The target was a helix-turn-helix transcriptional regulator from Terriglobia, possibly a single domain of the protein, with this sequence: MTVPIQRDIYPNLKLRIYTSGLRQNRMAKMLGIDEAHLSKIINGFREPSEDLRARIAELLHCDSAWLFHKVFVTEESPVMDSELRPPSK

The starting binder was a nanobody of 124 residues: QVQLVESGGGLVQPGGSLRLSCAASGFTISDGVMAWFRQAPGKEREGVSWLYGVLRLKTYVDSVKDRFTISRHNANNTVYLQMNMLKPEDTAIYYCAASSVRGISPFRGVKYYWGQGTQVTVSS

Structure prediction before any mutation:
């Protein structure tokens, strides 16, 4: 049984990192934290301190409140959404 | 050149269902973020649901989760909002919105293209 991801995350943070082109390992190095720590923040498993939020917002050139707006998300369901996806090429 | 055309609104009794559609042209729905917003009379426009196509994630405001489902049909370039267990409080004009990842700027904010809206009225 496939269970989609269902948790509180920062989707604007994920979106901004995706559009920035920064790889997570490079971003972690620039922030002075390990990649596992950064990955946990991005995926909602760890809360960043106020100082770290500010440093991430500065790095991404983005409003901190927008980045760290936390919302409950789910994955697109493989049963329904995958039937609607075009075949690869 | 981007156009978003909503359809599927109407009058429905409480507890009923409606399915809204948003057909996009000039924009590929998998290349960015699609969203539904609504505006009730005398209120500000509010977000309802988001489909982060590039991330394969979706979200809802608390008042509609468990009742509304956002989905897409990539071949038709169309996004849907299935609305179940409708309440009078869901009465609003519903707008489809789209933002390309190419058009997202950290200093200029997220720019949405907007449809013209479709009326949903829930009344006994």

Residues are numbered sequentially along each chain, not by an antibody convention. All structures and binding effects described here were computed, and none was measured.

The site included a target helix bearing Pro11, Lys14, Leu15, Tyr18 and Thr19, a strand from Val71 to Glu75 followed by Glu76, and a patch around His61, Cys62 and Trp66. The binder's CDR2 lay against the helix and ran alongside the strand, forming backbone hydrogen bonds with it and with Glu76. CDR3 touched the helix and the patch, while framework Arg72 formed a salt bridge with the target's Glu76. Each variant was made from the best design so far, called the reference, and compared with it.

The first variant carried two CDR3 replacements, P106S and V110M. Pro106 had rested against the target's His61 and Cys62, and Val110 against Trp66. Against the starting design, the pair likely won on binding, and it became the reference. Ser106 found no lasting partner, Met110 kept the contact with Trp66, and the binder's Leu51 left Glu76. A longer, flexible methionine may fit the indole ring better, but the effects of the two replacements could not be separated.

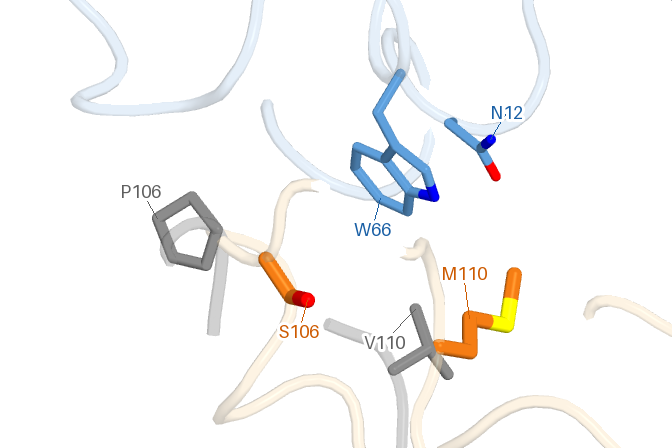
P106S and V110M are shown near the target's Asn12 and Trp66, with old side chains in gray, new ones in orange and target residues in blue. Dashes in these pictures mark polar contacts in a single prediction; a bond that most other predictions lack is treated as absent in the text.

Next came L57N in CDR2 and S106T in CDR3. Leu57 had packed against Val73 and Glu75 of the target strand, whereas Ser106 had no regular contact. The predicted outcome was a steep decline in binding, and the variant was dropped. It could not be placed on the target with confidence. Exchanging a hydrophobic leucine for a polar amide beside Val73 was the more plausible cause, although it was not tested alone.

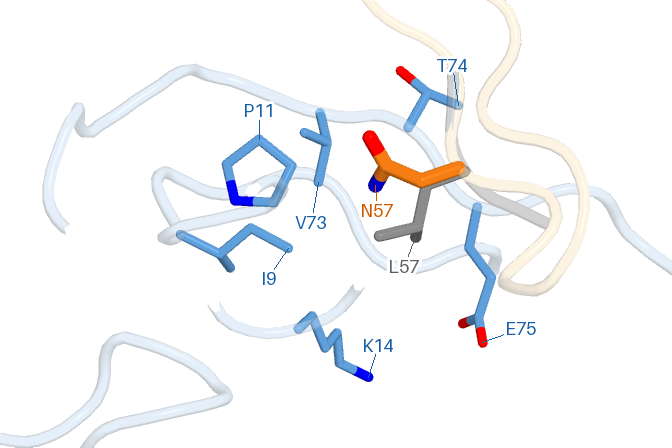
L57N is laid onto the reference pose, near the target's Lys14, Val73 and Glu75.

S106W put a large aromatic side chain in place of that same unengaged serine. With it installed, the nanobody was predicted to be a superior binder, and it became the reference. Trp106 packed against the target's Arg16, Thr19, Cys62 and Trp66, and its backbone hydrogen-bonded to that of Asp63. In this background, the gain probably came from the indole spanning the gap between the helix and the neighboring patch.

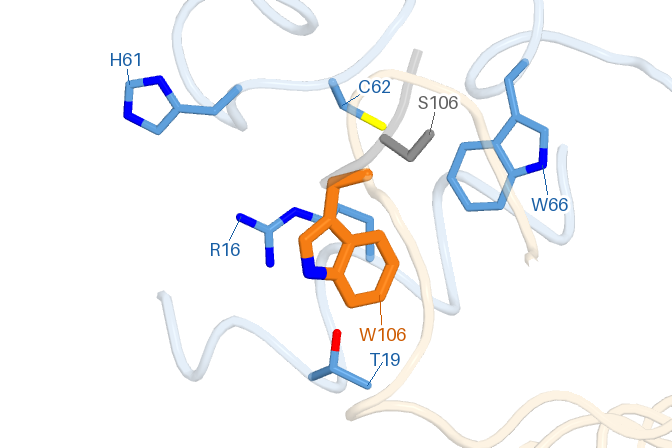
S106W is shown with the target's Arg16, Thr19, Cys62 and Trp66.

T59A in CDR2 was combined with R108I in CDR3. Thr59 had touched the target's Val71 and Val73 and hydrogen-bonded to the backbone of Phe72, while Arg108 had no steady partner. This variant seemed, by computation, to bind more strongly than the reference, and both replacements were carried forward. Ala59 retained only the Val71 contact, and Ile108 stayed clear of the target. However, the binder's Tyr60 now formed a backbone hydrogen bond with Phe72. The smaller residue may have let the two backbones pair further, even though the binder's Asp62 came near the like-charged Asp8 of the target. A contribution from R108I could not be excluded.

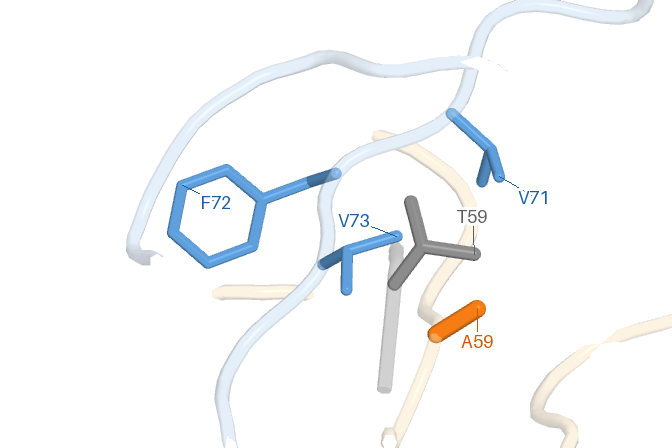
T59A is shown beside the target's Val71, Phe72 and Val73.

Another variant joined K58R to the reversion A59T. Lys58 had made a backbone hydrogen bond with the target's Thr74 and leaned on Glu76, and Ala59 had touched Val71. The pair likely lost to the reference on binding and was discarded. Arg58 kept the lysine's contacts and added a hydrogen bond to Thr74, and Thr59 again bonded to the Phe72 backbone. The bond from the binder's Tyr60 to Phe72 disappeared, suggesting that threonine's own hydrogen bond came at the expense of a more useful backbone pairing.

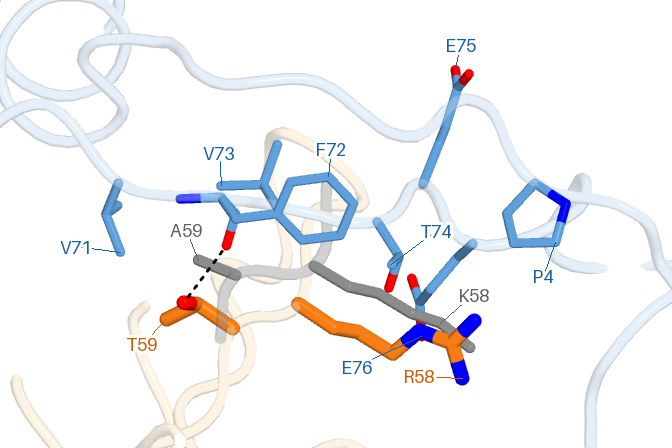
K58R and A59T are shown along the target's Val71 to Glu76.

W106Y and F107G were then made together in CDR3. Trp106 had bridged the target helix and the Cys62 and Trp66 patch, while Phe107 had only brushed His61, Cys62 and Asp63. The computed outcome was essentially no change in binding, so the reference stood. Tyr106 held no steady contact, and Gly107 just grazed His61 and Cys62. The contacts did not explain why losing the tryptophan's packing cost so little.

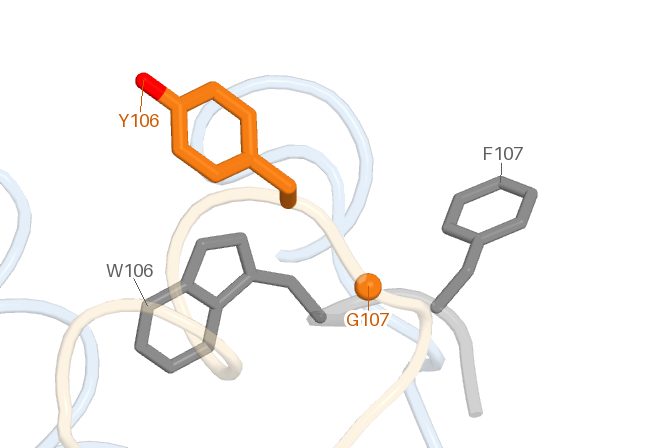
W106Y and F107G are shown with no target residue close enough to be drawn.

K58L removed the charge from the CDR2 lysine that paired with the target's Thr74 and lay against Glu76. The resulting nanobody was predicted to be an equivalent binder and was not adopted. Leu58 preserved both interactions, and the binder's Arg56 gained a salt bridge with Glu76. Position 58 appeared to work mainly through its backbone, with no particular need for a positive charge.

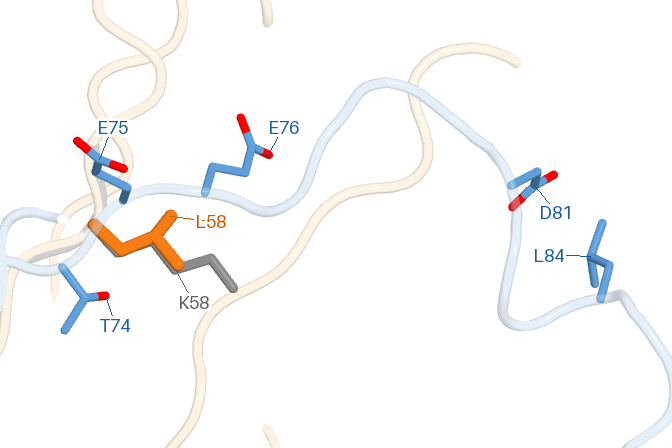
K58L is shown near the target's Thr74, Glu76, Asp81 and Leu84.

F107P replaced the CDR3 phenylalanine that skimmed the target's His61, Cys62 and Asp63. In the model, this variant bound about as strongly as the reference, which was retained. Pro107 made a backbone hydrogen bond with Asp63, to no net advantage. The phenyl ring had probably contributed little at this edge of the site.

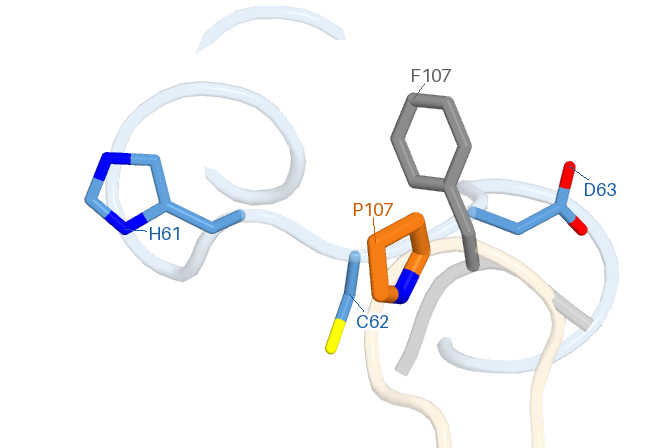
F107P is shown beside the target's His61, Cys62 and Asp63.

R56P and L57M altered adjacent CDR2 residues. Arg56 had shared a backbone hydrogen bond with the target's Glu76, and Leu57 had lain against Val73 and Glu75. Compared with the reference, the variant likely lost on binding, and it was set aside. Pro56 made only glancing contact with Glu76, while Met57 kept Val73 and reached Ile9 and Lys14 in place of Glu75. Proline lacks an amide hydrogen and restricts the backbone, so it may have disrupted the pairing, though the methionine could also have been responsible.

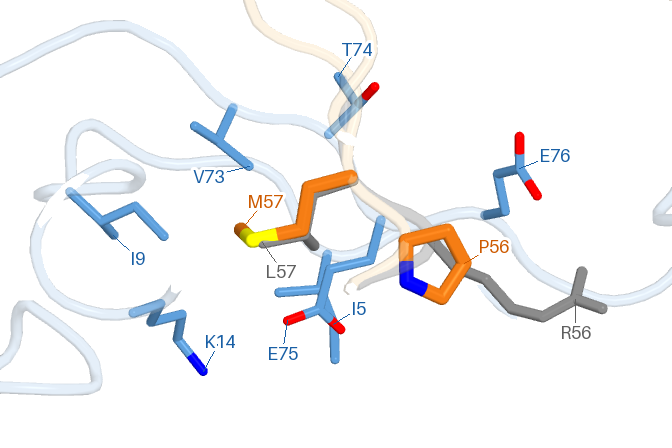
R56P and L57M are shown with the target's Ile9, Lys14, Val73 and Glu76.

L55P was paired with K58W, also in CDR2. Leu55 had nestled among Lys14, Leu15 and Tyr18 of the target helix, and Lys58 had contacted Thr74 and Glu76. The prediction was a large decline in binding, and neither replacement was kept. No reliable pose emerged. Because position 58 had accepted leucine, suspicion fell mainly on Pro55, which would shorten a hydrophobic anchor and constrain the loop. The bulk of Trp58 remained a possible factor.

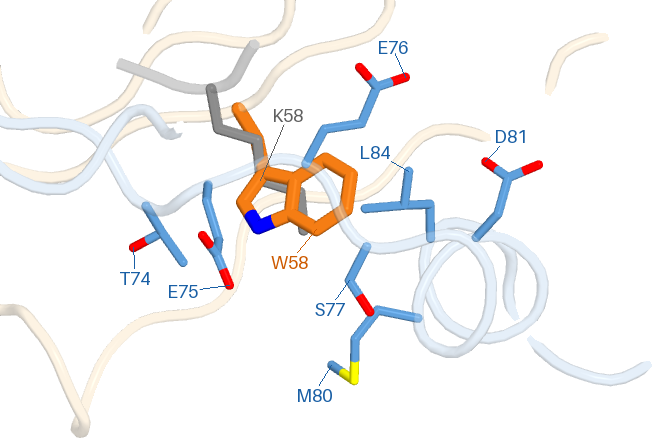
K58W is shown near the target's Thr74, Glu76, Asp81 and Leu84.

A59T appeared again, now with W106Y. Ala59 had touched the target's Val71, and Trp106 had packed against Arg16, Thr19, Cys62 and Trp66. With these installed, the nanobody was predicted to be a far inferior binder, and the reference stayed. Thr59 recovered its original contacts, but the Tyr60 bond to Phe72 vanished once more, as did the packing of Lys58 on Glu76. Tyr106 only grazed His61 and Cys62. Since Tyr106 had been tolerated alongside Gly107, the threonine was the stronger suspect, perhaps compounded by the weakened CDR3 contact.

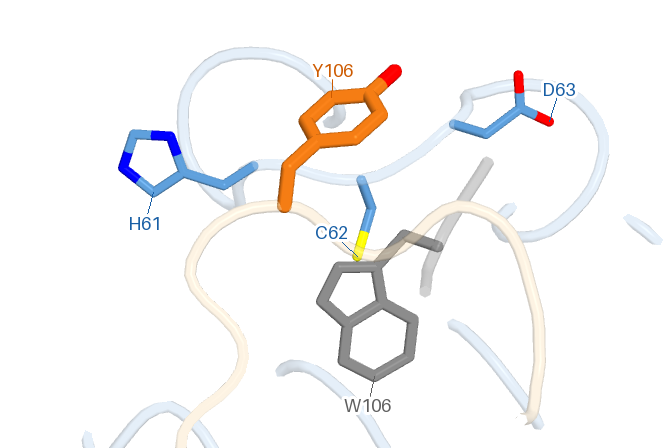
W106Y is shown near the target's His61, Cys62 and Asp63.

W106K and F107R placed positive charges in CDR3, where the tryptophan had packed broadly and the phenylalanine had lightly touched the target's His61 to Asp63 loop. The variant appeared in the calculations to bind about as well as the reference and was not carried forward. Lys106 scarcely reached His61 and Cys62, and Arg107 had no stable partner. Neither formed a salt bridge with Asp63, and both may simply have remained in solvent.

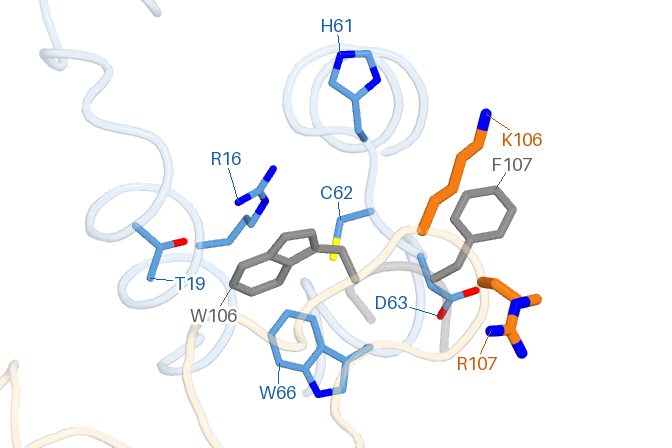
W106K and F107R are shown with the target's Arg16, Thr19, Cys62, Asp63 and Trp66.

W106S by itself returned serine to the position from which tryptophan had spanned the target's Arg16, Thr19, Cys62 and Trp66. It likely tied with the reference on binding, and Trp106 was kept. Ser106 again made no lasting contact. The opposite replacement had helped earlier, before T59A and R108I were present, so the value of the tryptophan may have depended on the rest of the binder. A replacement's effect in one background need not hold in another.

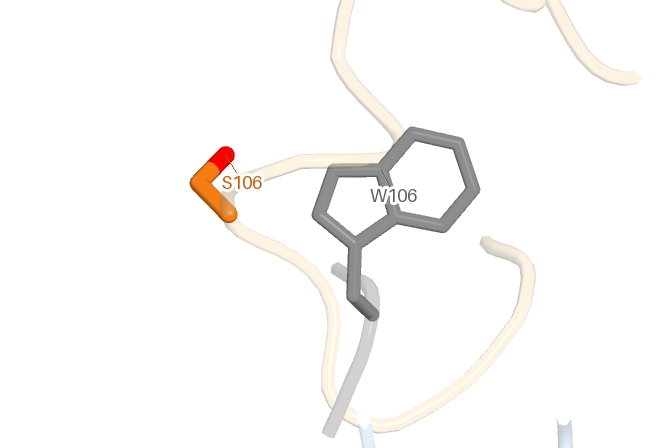
W106S is shown with no target residue near enough to be drawn.

K58R was next combined with G109N in CDR3. Lys58 had engaged the target's Thr74 and Glu76, and Gly109 had been at the fringe of Trp66. The modelled outcome was no appreciable change in binding, which left the reference in place. Arg58 kept the existing contacts and added a salt bridge to Asp81, while Asn109 had no steady partner. An exposed salt bridge often yields little because both charges are already well hydrated. The tie also pointed toward A59T as the liability in the earlier variant with Arg58.

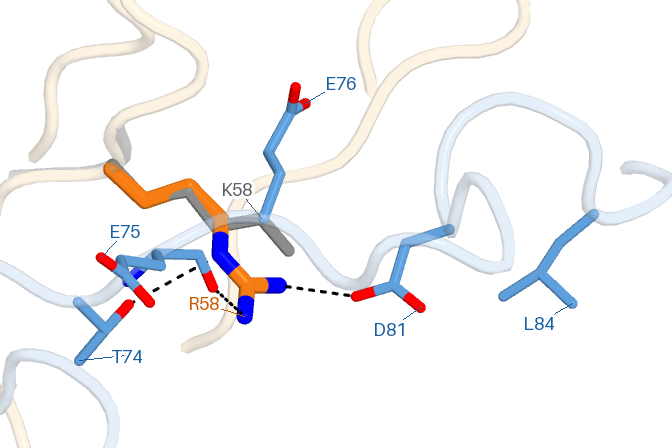
K58R is shown with the target's Thr74, Glu76 and Asp81.

W50L in CDR2 and G109H in CDR3 changed two residues with only marginal contacts, Trp50 to the target's Val71 and Gly109 to Trp66. The nanobody carrying them was predicted to be an inferior binder and was discarded. Leu50 lost touch with the target, whereas His109 packed against Trp66. These contacts did not account for the decline. Trp50 may have supported the binder's own loops, or histidine may have fitted poorly at position 109.

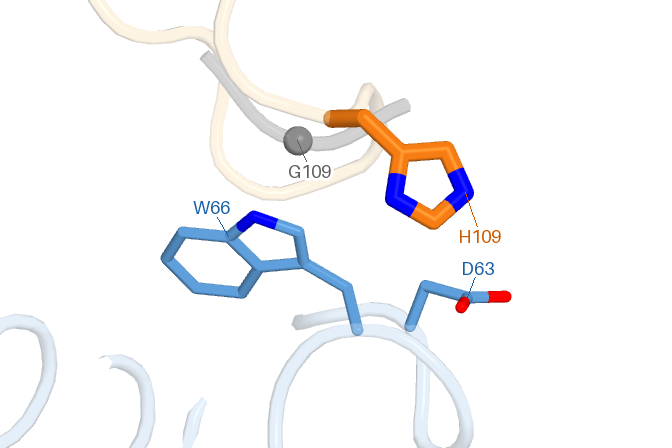
G109H is shown near the target's Asp63 and Trp66.

R56G was made together with W106S. Arg56 had bonded through its backbone to the target's Glu76, and Trp106 had occupied the space between the helix and the Cys62 patch. By prediction, this variant bound about as strongly as the reference, and it was not adopted. Gly56 maintained the hydrogen bond, and Ser106 merely brushed His61 and Cys62. Read alongside the proline variant, this suggested that position 56 needed a backbone able to pair more than it needed a side chain.

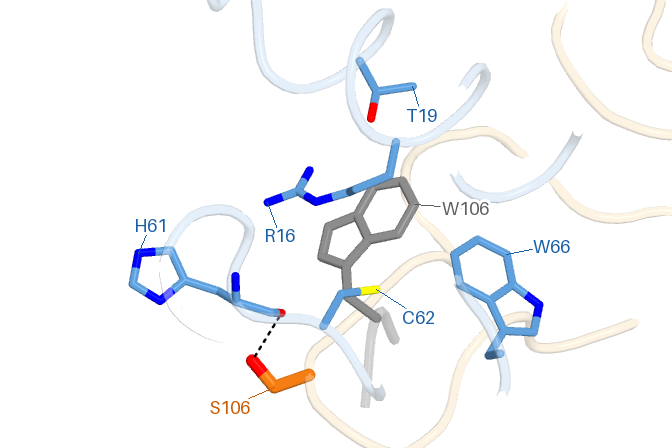
W106S is shown with the target's Arg16, Thr19, His61, Cys62 and Trp66.

L55R and R56L exchanged two neighboring CDR2 residues. Leu55 had packed against the target's Lys14, Leu15 and Tyr18, and Arg56 had paired with the Glu76 backbone. Against the reference, the exchange likely lost heavily on binding, and it was dropped. The complex could not be modelled with confidence. As the Arg56 side chain had seemed dispensable, the probable cause was Arg55, which would bring a positive charge onto a largely hydrophobic surface beside Lys14.

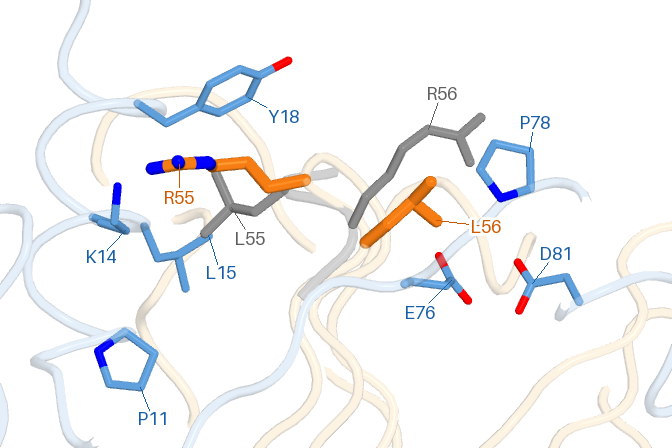
L55R and R56L are laid onto the reference pose, near the target's Lys14, Leu15, Tyr18 and Glu76.

V101L lengthened a CDR3 side chain that rested on Leu15 and Thr19 of the target helix. The predicted outcome was unchanged binding, and valine was retained. Leu101 touched the same residues, so the extra carbon apparently found no additional surface to cover.

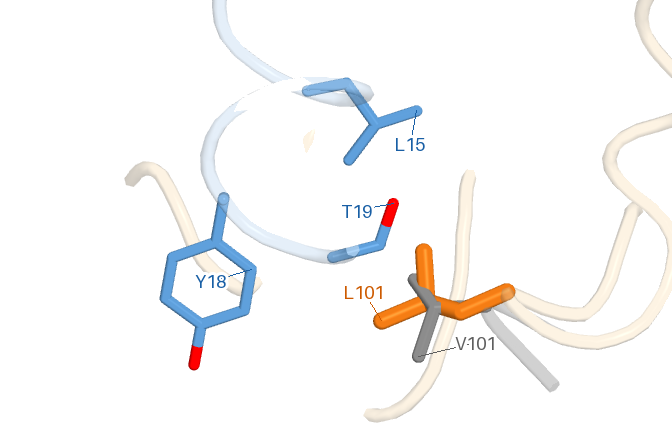
V101L is shown beside the target's Leu15, Tyr18 and Thr19.

The best design overall was therefore the reference established by the fourth variant, which differed from the start by T59A, P106W, R108I and V110M. It was predicted to bind far better than the starting nanobody, with a confidently modelled interface. Its sequence was: QVQLVESGGGLVQPGGSLRLSCAASGFTISDGVMAWFRQAPGKEREGVSWLYGVLRLKAYVDSVKDRFTISRHNANNTVYLQMNMLKPEDTAIYYCAASSVRGISWFIGMKYYWGQGTQVTVSS

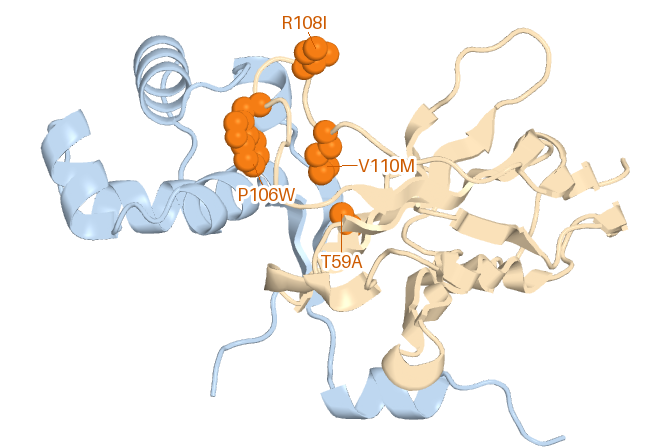
The final complex is shown with the target in pale blue, the binder in pale orange and the side chains that differ from the start as orange spheres.

For this target, the predictions favored an interface carried chiefly by CDR2. Hydrophobic residues covered the target helix, with the binder's Tyr52 on Pro11 and Leu15, Val54 on Tyr18, and Leu55 among Lys14, Leu15 and Tyr18. Binder positions 56, 58 and 60 paired through their backbones with the target's Glu76, Thr74 and Phe72, and framework Arg72 kept its salt bridge to Glu76. Side chains could vary at 56 and 58, whereas leucine was favored at 55 and 57, and a small alanine at 59.

In CDR3, the predictions supported valine or leucine at 101 and methionine at 110, against the target's Trp66. Tryptophan gave the fullest packing at 106 but was dispensable in the final background, and position 107 was permissive. The replacements to avoid, each inferred from variants with two changes, were proline or arginine at 55, proline at 56, asparagine at 57, threonine at 59, and the combination of Leu50 with His109. Preserving the hydrophobic cover of the helix and the backbone pairing along the strand did more for predicted binding than adding charged contacts at the edges.